# Mutating a nanobody against a bacterial DUF4926 domain-containing protein

Target, a bacterial DUF4926 domain-containing protein: MNEFDVVKAKRDLSSKVFKNCIGTIVMIYEKPRLGYEVEFINEMGETIELLTVKPQDVSLYQRYSRNKF

Starting nanobody, numbered sequentially along the chain: QVQLVESGGGPVEAGGSLRLSCAASGRTEGIKSMAWFRQAPGKEREFLSVLLRVSDNPSIADSVKGRFTMSRDPAKITVYLQMNGLKPEDTAVYYCAASKKYSKGKLNEQSGYDDWGQGTQVTVSS

The two are predicted to dock like this:
């Protein structure tokens, strides 16, 4: 998964971010191990929380494309 | 920086339709939302609609719901505003805006957007 990909939470990740919550990868950390900074949003598109998660905590929902919106 | 260019404005008779386009170029990676606003003479800039990159369902302001719709181009970084049933009170400069940052609770506010087009004039005659 890459920067700006949209991901879906595989499990509850916090008191506000539950399983199936959608978020956008805004930063990738490679050291000491792979991690994603994810901006999770509600159904209205408002930010719920910014969380650092492990790759296994999320699944790809929508790939980012540089040439379209 | 994102460059936004609106087009498709012009004169139209009441009851008519127009489709506005907004093309984005430059540093477009990470755009999260694109929106339409308008500003009539002597009034504040008014939110019309927003489309999130993650959703095909635009949010439309109540004042134009049922008459205006927003969509995106499937192949390029371009959004459209379809305006139907136009009225003289729709006369305004129409602006496109883009944001790379979610401002919580700001999707319908001018301050939620970092990049703006120069605007396109829509003039609805009676």
């Amino acid at each position: 998964m890459n920067e700006f990909d949209v991901v879906k939470a595989k499990r509850d990740l916090s008191s506000k971010v539950f399983k199936n919550c959608i978020g956008t990868i805004v930063m990738i950390y490679e050291k000491p191990r792979l991690g994603y900074e994810v901006e999770f949003i509600n159904e209205m598109g408002e930010t719920i929380e910014l969380l650092t998660v492990k790759p296994q905590d999320v699944s790809l929902y929508q790939r980012y494309s540089r040439n379209k919106f | 920086q994102v460059q936004l260019v609106e087009s498709g404005g012009g004169p139209v008779e009441a009851g008519g339709s127009l489709r506005l386009s907004c093309a984005a170029s430059g540093r477009t990676e990470g755009i999260k939302s694109m929106a339409w606003f308008r500003q009539a003479p002597g009034k504040e800039r008014e939110f019309l609609s927003v489309l999130l990159r993650v959703s095909d369902n635009p949010s439309i302001a109540d004042s134009v719901k049922g008459r205006f719709t927003m969509s995106r181009d499937p192949a390029k970084i371009t959004v459209y505003l379809q305006m139907n049933g136009l009225k003289p009170e729709d006369t305004a400069v129409y602006y496109c805006a883009a944001s790379k940052k979610y401002s919580k609770g700001k999707l319908n506010e001018q301050s939620g957007y970092d990049d703006w087009g120069q605007g396109t004039q829509v003039t609805v005659s009676s």

Every structure and outcome here is a computed prediction, and none has been confirmed by experiment.

## Step 1: Glu29→Gln + Val54→Leu + Tyr102→Pro + Leu107→Phe

Is binding diminished by these four mutations?

Result: Yes, predicted binding is diminished. In the parent, Glu29 (CDR1) rests on target Phe4, Val54 (CDR2) on target Val6, and Tyr102 (CDR3) on target Ile41 and Gly45, while Leu107 (CDR3) grazes target Met44. The variant has no reliable docking position, and no single mutation can be blamed. The starting design remains the parent.

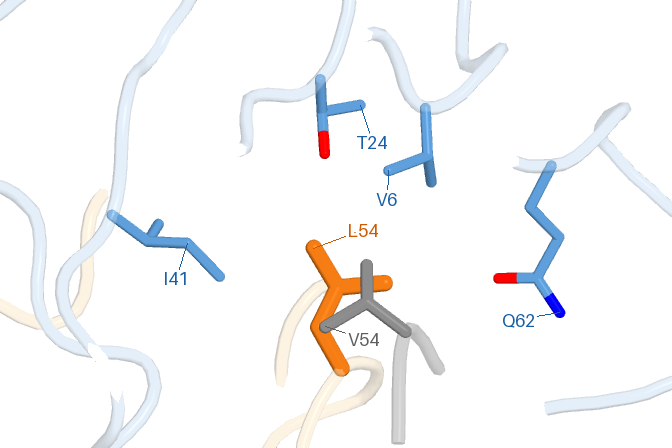
Val54→Leu near Val6, Thr24, Ile41 and Gln62, with the old side chain gray, the new one orange and target residues blue. The close-ups each come from a single predicted structure, whose polar contacts are dashed; some don't hold up in repeat predictions, and the text doesn't count them.

## Step 2: Leu52→Arg

Is the binder improved by Leu52→Arg?

Result: It appears not; predicted binding hardly changes. Leu52 in CDR2 only skims target Met44, Gly45 and Phe69. Arginine lies against Gly45 and hydrogen-bonds to its backbone, and binder Val54 picks up target Ile41. These extra contacts bring no clear benefit, so leucine stays.

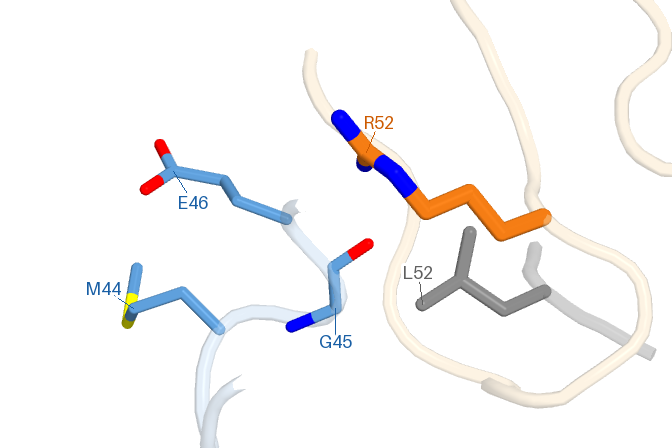
Leu52→Arg beside target Met44, Gly45 and Glu46.

## Step 3: Arg53→Gly

Does Arg53→Gly make a better, worse or equivalent binder?

Result: A worse one, by prediction. Arg53 in CDR2 hydrogen-bonds to the backbone of target Phe4 and leans on target Phe69. Glycine has no side chain for either job, which probably explains why the complex becomes uncertain. Arginine stays.

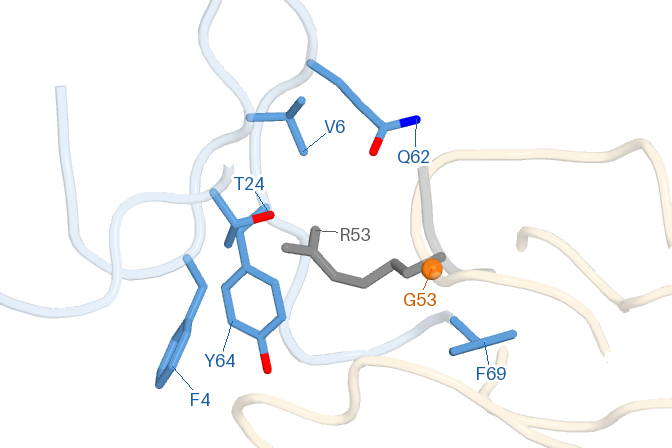
Arg53→Gly overlaid on the parent's pose, near target Phe4, Tyr64 and Phe69.

## Step 4: Thr28→Pro

Does Thr28→Pro give the target a stronger partner than the parent?

Result: No, the two are predicted to be equivalent. Thr28 in CDR1 brushes target Tyr64 and Arg66, and proline brushes only Tyr64. This peripheral position seems to contribute little either way, and the parent is unchanged.

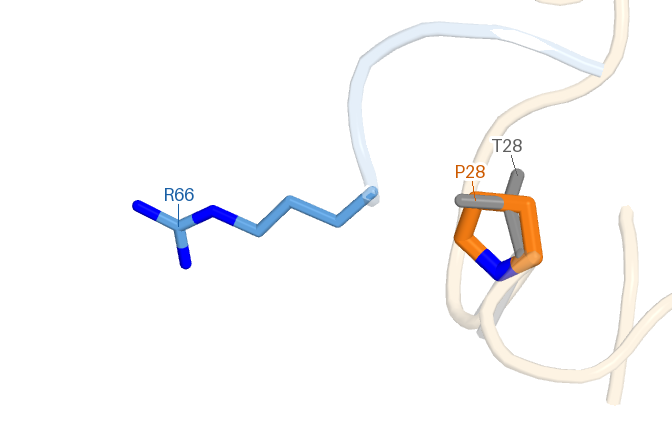
Thr28→Pro near target Arg66.

## Step 5: Lys32→Arg

Does Lys32→Arg bring about stronger binding?

Result: Yes, modelled binding is stronger. Lys32 in CDR1 forms a salt bridge with target Glu39. Arginine preserves it, and binder Tyr102 gains a hydrogen bond to target Thr24. Arginine's broad, flat guanidinium group may meet the carboxylate more favorably than lysine's amine does. This variant becomes the parent.

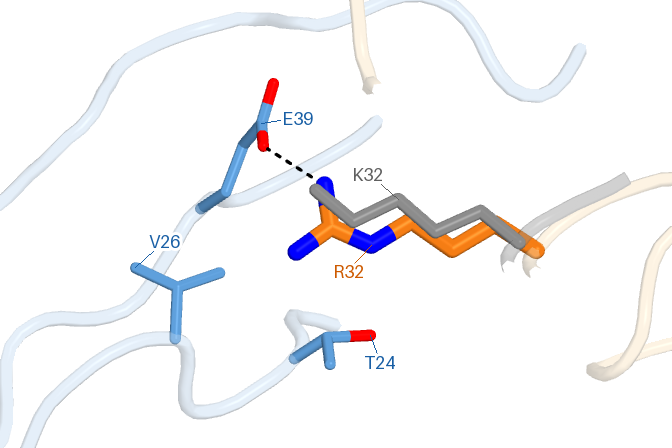
Lys32→Arg with target Thr24, Val26 and Glu39.

## Step 6: Met34→Asn

Which binds more strongly, the Met34→Asn variant or the parent?

Result: The parent, by a wide predicted margin. Met34 in CDR1 is one of several binder residues surrounding target Phe69. Asparagine is shorter and polar, likely a poor neighbor for that ring, and the variant cannot be placed with confidence. Methionine stays.

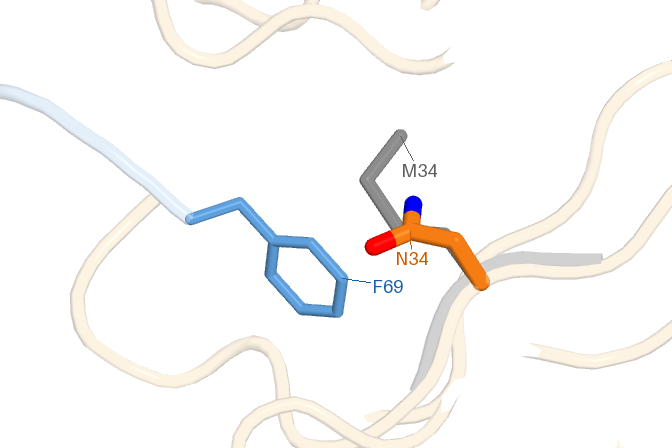
Met34→Asn overlaid on the parent's pose, beside target Phe69.

## Step 7: Gly30→Asp

Does Gly30→Asp weaken binding?

Result: Yes, predicted binding falls sharply. Gly30 in CDR1 makes only glancing contact with target Phe4 and Tyr64, yet aspartate leaves no dependable pose. There may be no room for a side chain, or the loop may need backbone angles that favor glycine. The mutation is dropped.

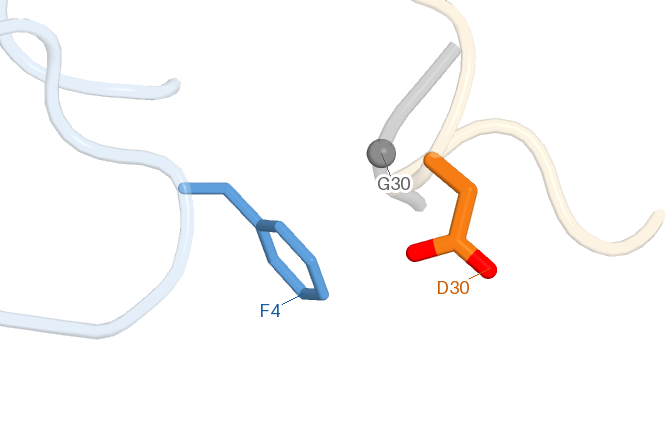
Gly30→Asp near target Phe4.

## Step 8: Arg32→Leu + Ser33→Ala + Arg53→His + Ser103→Gly

Do these four mutations improve the binder?

Result: It appears not; predicted binding is much worse, with no settled pose. Leucine cannot make Arg32's salt bridge to target Glu39. Histidine is shorter than Arg53, which in this parent hydrogen-bonds to target Phe4 and Gln62 and contacts Phe69. Ser33 (CDR1) and Ser103 (CDR3) merely graze target Phe69 and Thr47, respectively. The lost arginines are plausible causes, though neither is isolated here. The parent stands.

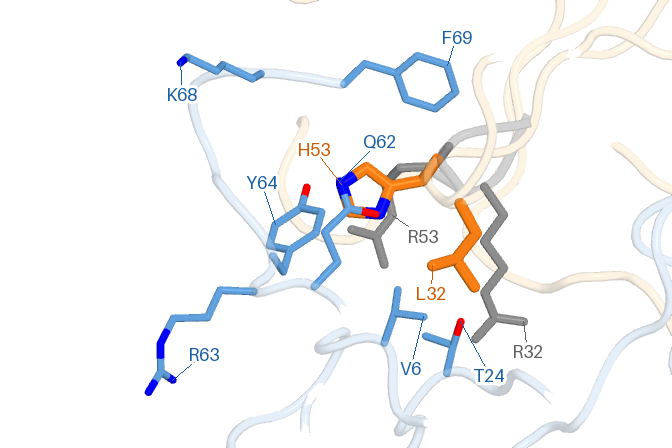
Arg53→His and Arg32→Leu, with target residues including Thr24, Gln62, Tyr64 and Phe69.

## Step 9: Glu29→Gln + Ile31→Val + Leu52→Val + Tyr102→Pro

Is this combination better than, worse than or equivalent to the parent?

Result: Far better, according to the prediction. Tyr102 hydrogen-bonds to target Thr24 and Thr47 and contacts Glu39 and Ile41, whereas the compact proline nestles against target Glu39, Thr47 and Leu50. Val31 in CDR1 keeps isoleucine's contact with target Phe69. Val52 settles onto target Gly45, which leucine only skimmed. Gln29 loosens glutamate's contact with target Phe4 and Tyr64.

Elsewhere, binder Arg32 now presses against target Glu39 and hydrogen-bonds to the Gly45 backbone. Binder Arg53 trades its bond to target Gln62 for contact with Tyr64.

Smaller side chains may let the loops sit closer, but credit belongs to the set. Gln29 and Pro102 also appear in step 1, so their value may depend on their company. All four mutations carry forward.

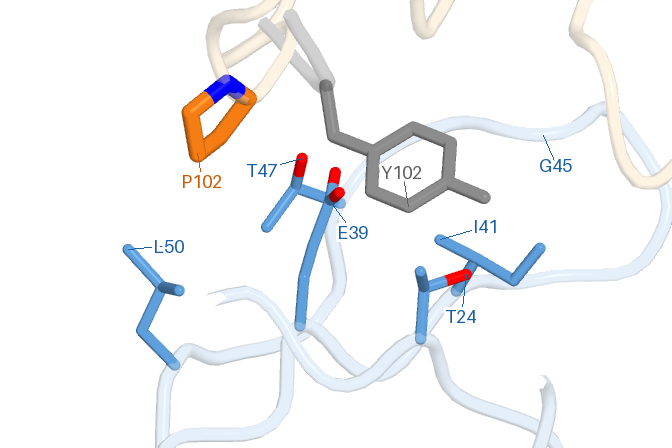
Tyr102→Pro among target Thr24, Glu39, Ile41, Gly45, Thr47 and Leu50.

## Step 10: Val31→Thr + Ser33→Gly + Met34→Ile + Leu107→Trp

Do these four mutations give the target a stronger partner?

Result: No, a much weaker one is predicted, and its placement is unreliable. Val31 and Met34 both lie against target Phe69, with Ser33 at its fringe, while Leu107 now rests on target Glu46. Added polarity at 31, branching at 34, flexibility at 33 or bulk at 107 could each be responsible. None is kept.

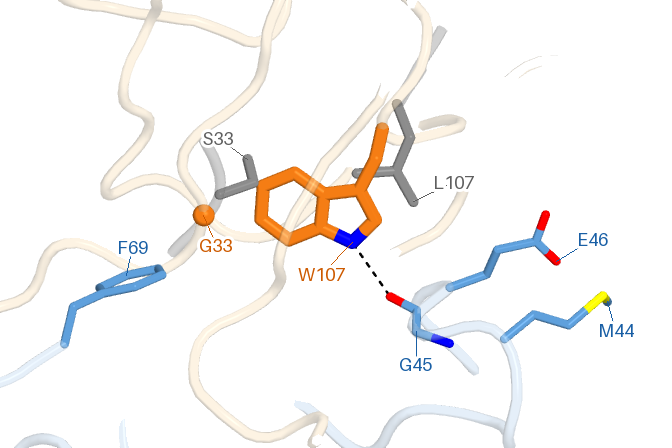
Leu107→Trp and Ser33→Gly, with target Met44, Gly45, Glu46 and Phe69.

## Step 11: Val54→Leu

Does Val54→Leu strengthen binding?

Result: No, computed binding weakens greatly. Leucine keeps valine's contacts with target Val6 and Ile41 and adds Gly23, while binder Ile77 gains target Phe69. But CDR3 loses two contacts: Pro102 with target Thr47 and Leu107 with target Glu46. The longer side chain may shift the nanobody out of its best fit, and may also have contributed to the loss in step 1. Valine stays.

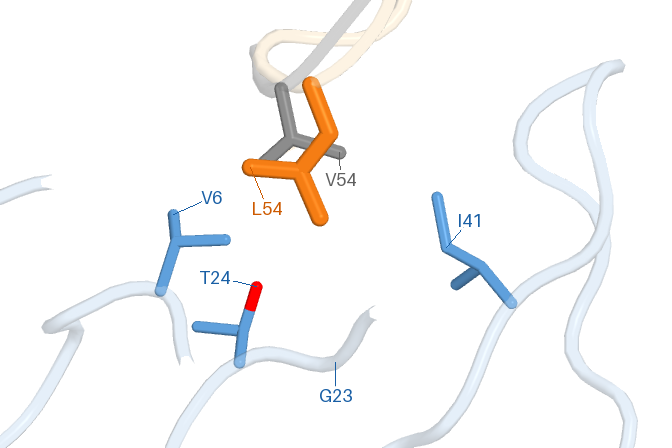
Val54→Leu with target Val6, Gly23, Thr24 and Ile41.

## Step 12: Gly30→Asn

How does Gly30→Asn rank against the parent?

Result: The parent is predicted to bind far more strongly. Its Gly30 backbone now hydrogen-bonds to target Tyr64, while the variant lacks a trustworthy pose. Asparagine is neutral, so charge alone is unlikely to explain aspartate's effect in step 7. Glycine stays.

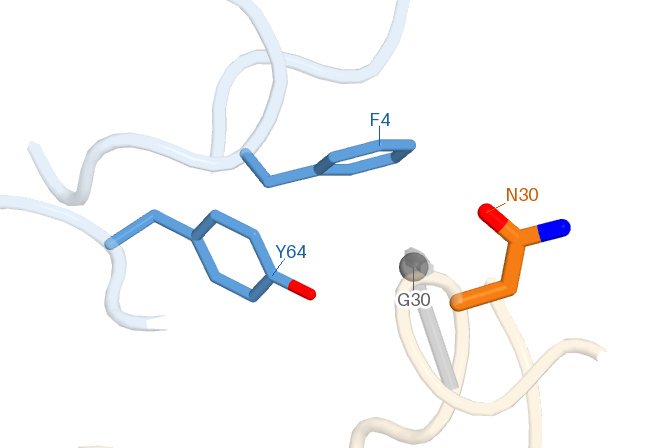
Gly30→Asn near target Phe4 and Tyr64.

## Step 13: Gly30→Ile

Is binding diminished in the Gly30→Ile variant?

Result: Yes, steeply in the prediction. A nonpolar side chain might seem suited to target Phe4 and Tyr64, but again no convincing complex forms. Charged, polar and hydrophobic replacements all fare badly, suggesting that the loop needs glycine's small size or backbone freedom. The parent is retained.

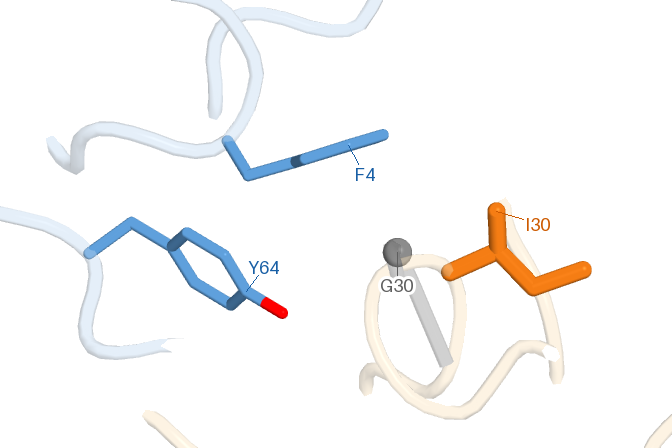
Gly30→Ile near target Phe4 and Tyr64.

## Step 14: Met34→Phe

Is the binder improved by Met34→Phe?

Result: It appears not; modelled binding is about the same. Phenylalanine sits against target Phe69 just as methionine does. Together with step 6, this suggests that the position needs a sizeable nonpolar side chain, with no bonus for an aromatic ring. Methionine stays.

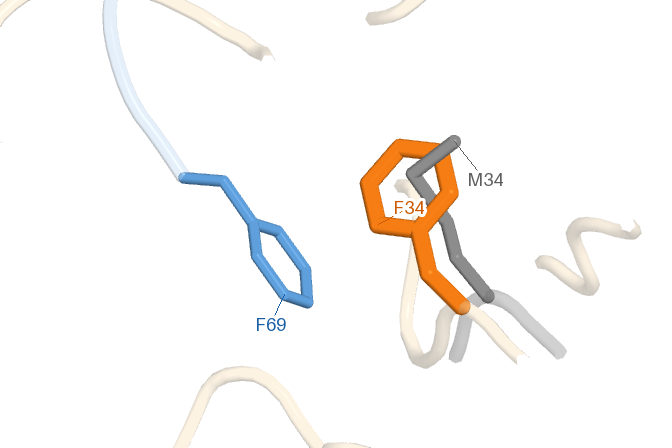
Met34→Phe beside target Phe69.

## Step 15: Gln29→Val

Is Gln29→Val better, worse or equivalent?

Result: Equivalent in predicted binding. Valine makes fuller contact with target Phe4 and Tyr64 than glutamine's light touch, but that does not translate into a gain. Position 29 seems more tolerant than its neighbor Gly30. Glutamine stays.

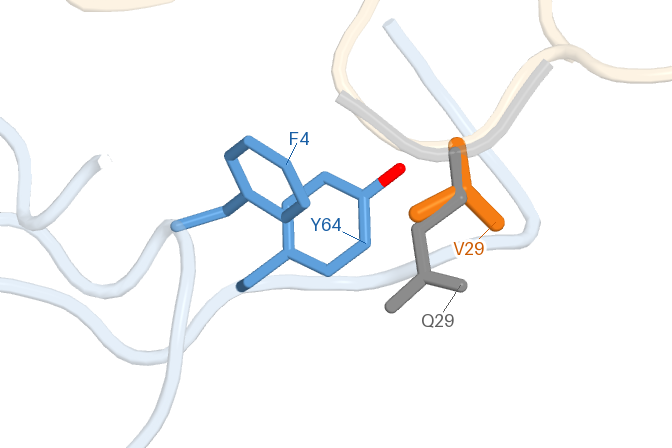
Gln29→Val with target Phe4 and Tyr64.

## Step 16: Ser55→Val

Does Ser55→Val give the target a stronger partner?

Result: Yes, a stronger partner is predicted. Ser55 in CDR2 just reaches target Glu43, whereas valine brushes Ile41, Glu43, Met44 and Gly45. A little more nonpolar surface may suit this loop, although such light contacts do not fully explain the gain. The mutation is kept.

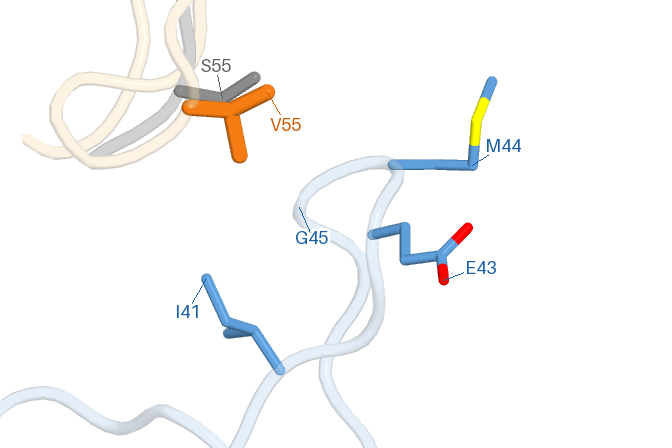
Ser55→Val near target Ile41, Glu43, Met44 and Gly45.

## The final design

The best design overall is the step 16 variant: QVQLVESGGGPVEAGGSLRLSCAASGRTQGVRSMAWFRQAPGKEREFLSVLVRVVDNPSIADSVKGRFTMSRDPAKITVYLQMNGLKPEDTAVYYCAASKKPSKGKLNEQSGYDDWGQGTQVTVSS

It carries Glu29→Gln + Ile31→Val + Lys32→Arg + Leu52→Val + Ser55→Val + Tyr102→Pro. Its interface is confidently modelled, and its predicted binding is far better than that of the starting nanobody.

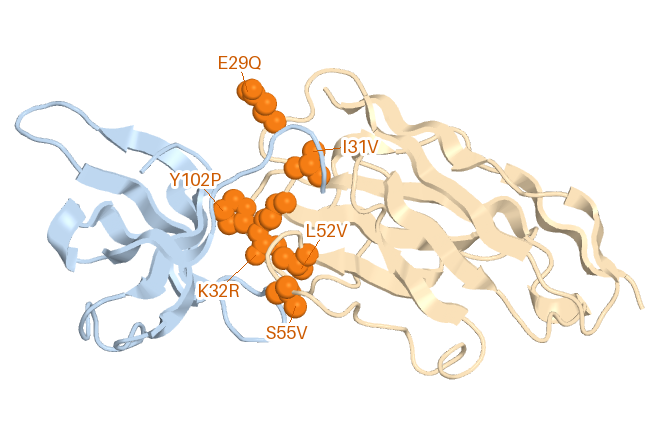
The final complex, with the target pale blue, the binder pale orange and side chains that differ from the start as orange spheres.

## What this target wants

The predictions favor a largely nonpolar cradle for target Phe69. Binder Val31, Met34 and Arg53 supply it, along with framework Arg72 and Val79, and Arg72 also hydrogen-bonds to Phe69's backbone. Framework Ile77 lies against neighboring target Asn67 and Lys68, though no framework position was varied. Methionine or phenylalanine suits position 34.

Two binder arginines appear to anchor the polar contacts: Arg32 pairs with target Glu39 and the Gly45 backbone, and Arg53 reaches the target Phe4 backbone.

Elsewhere, compact residues are favored: glycine at 30 beside target Tyr64, valine at 54 against target Val6 and Ile41, and valine at 55. Val52 and Pro102 belong to the best design but are supported only as part of a combination. In CDR3, Ser103 hydrogen-bonds to target Thr47 and Leu107 rests on target Glu46.

The predictions argue against replacing Gly30, putting a small polar residue at 34, removing the Arg53 side chain or lengthening Val54 to leucine.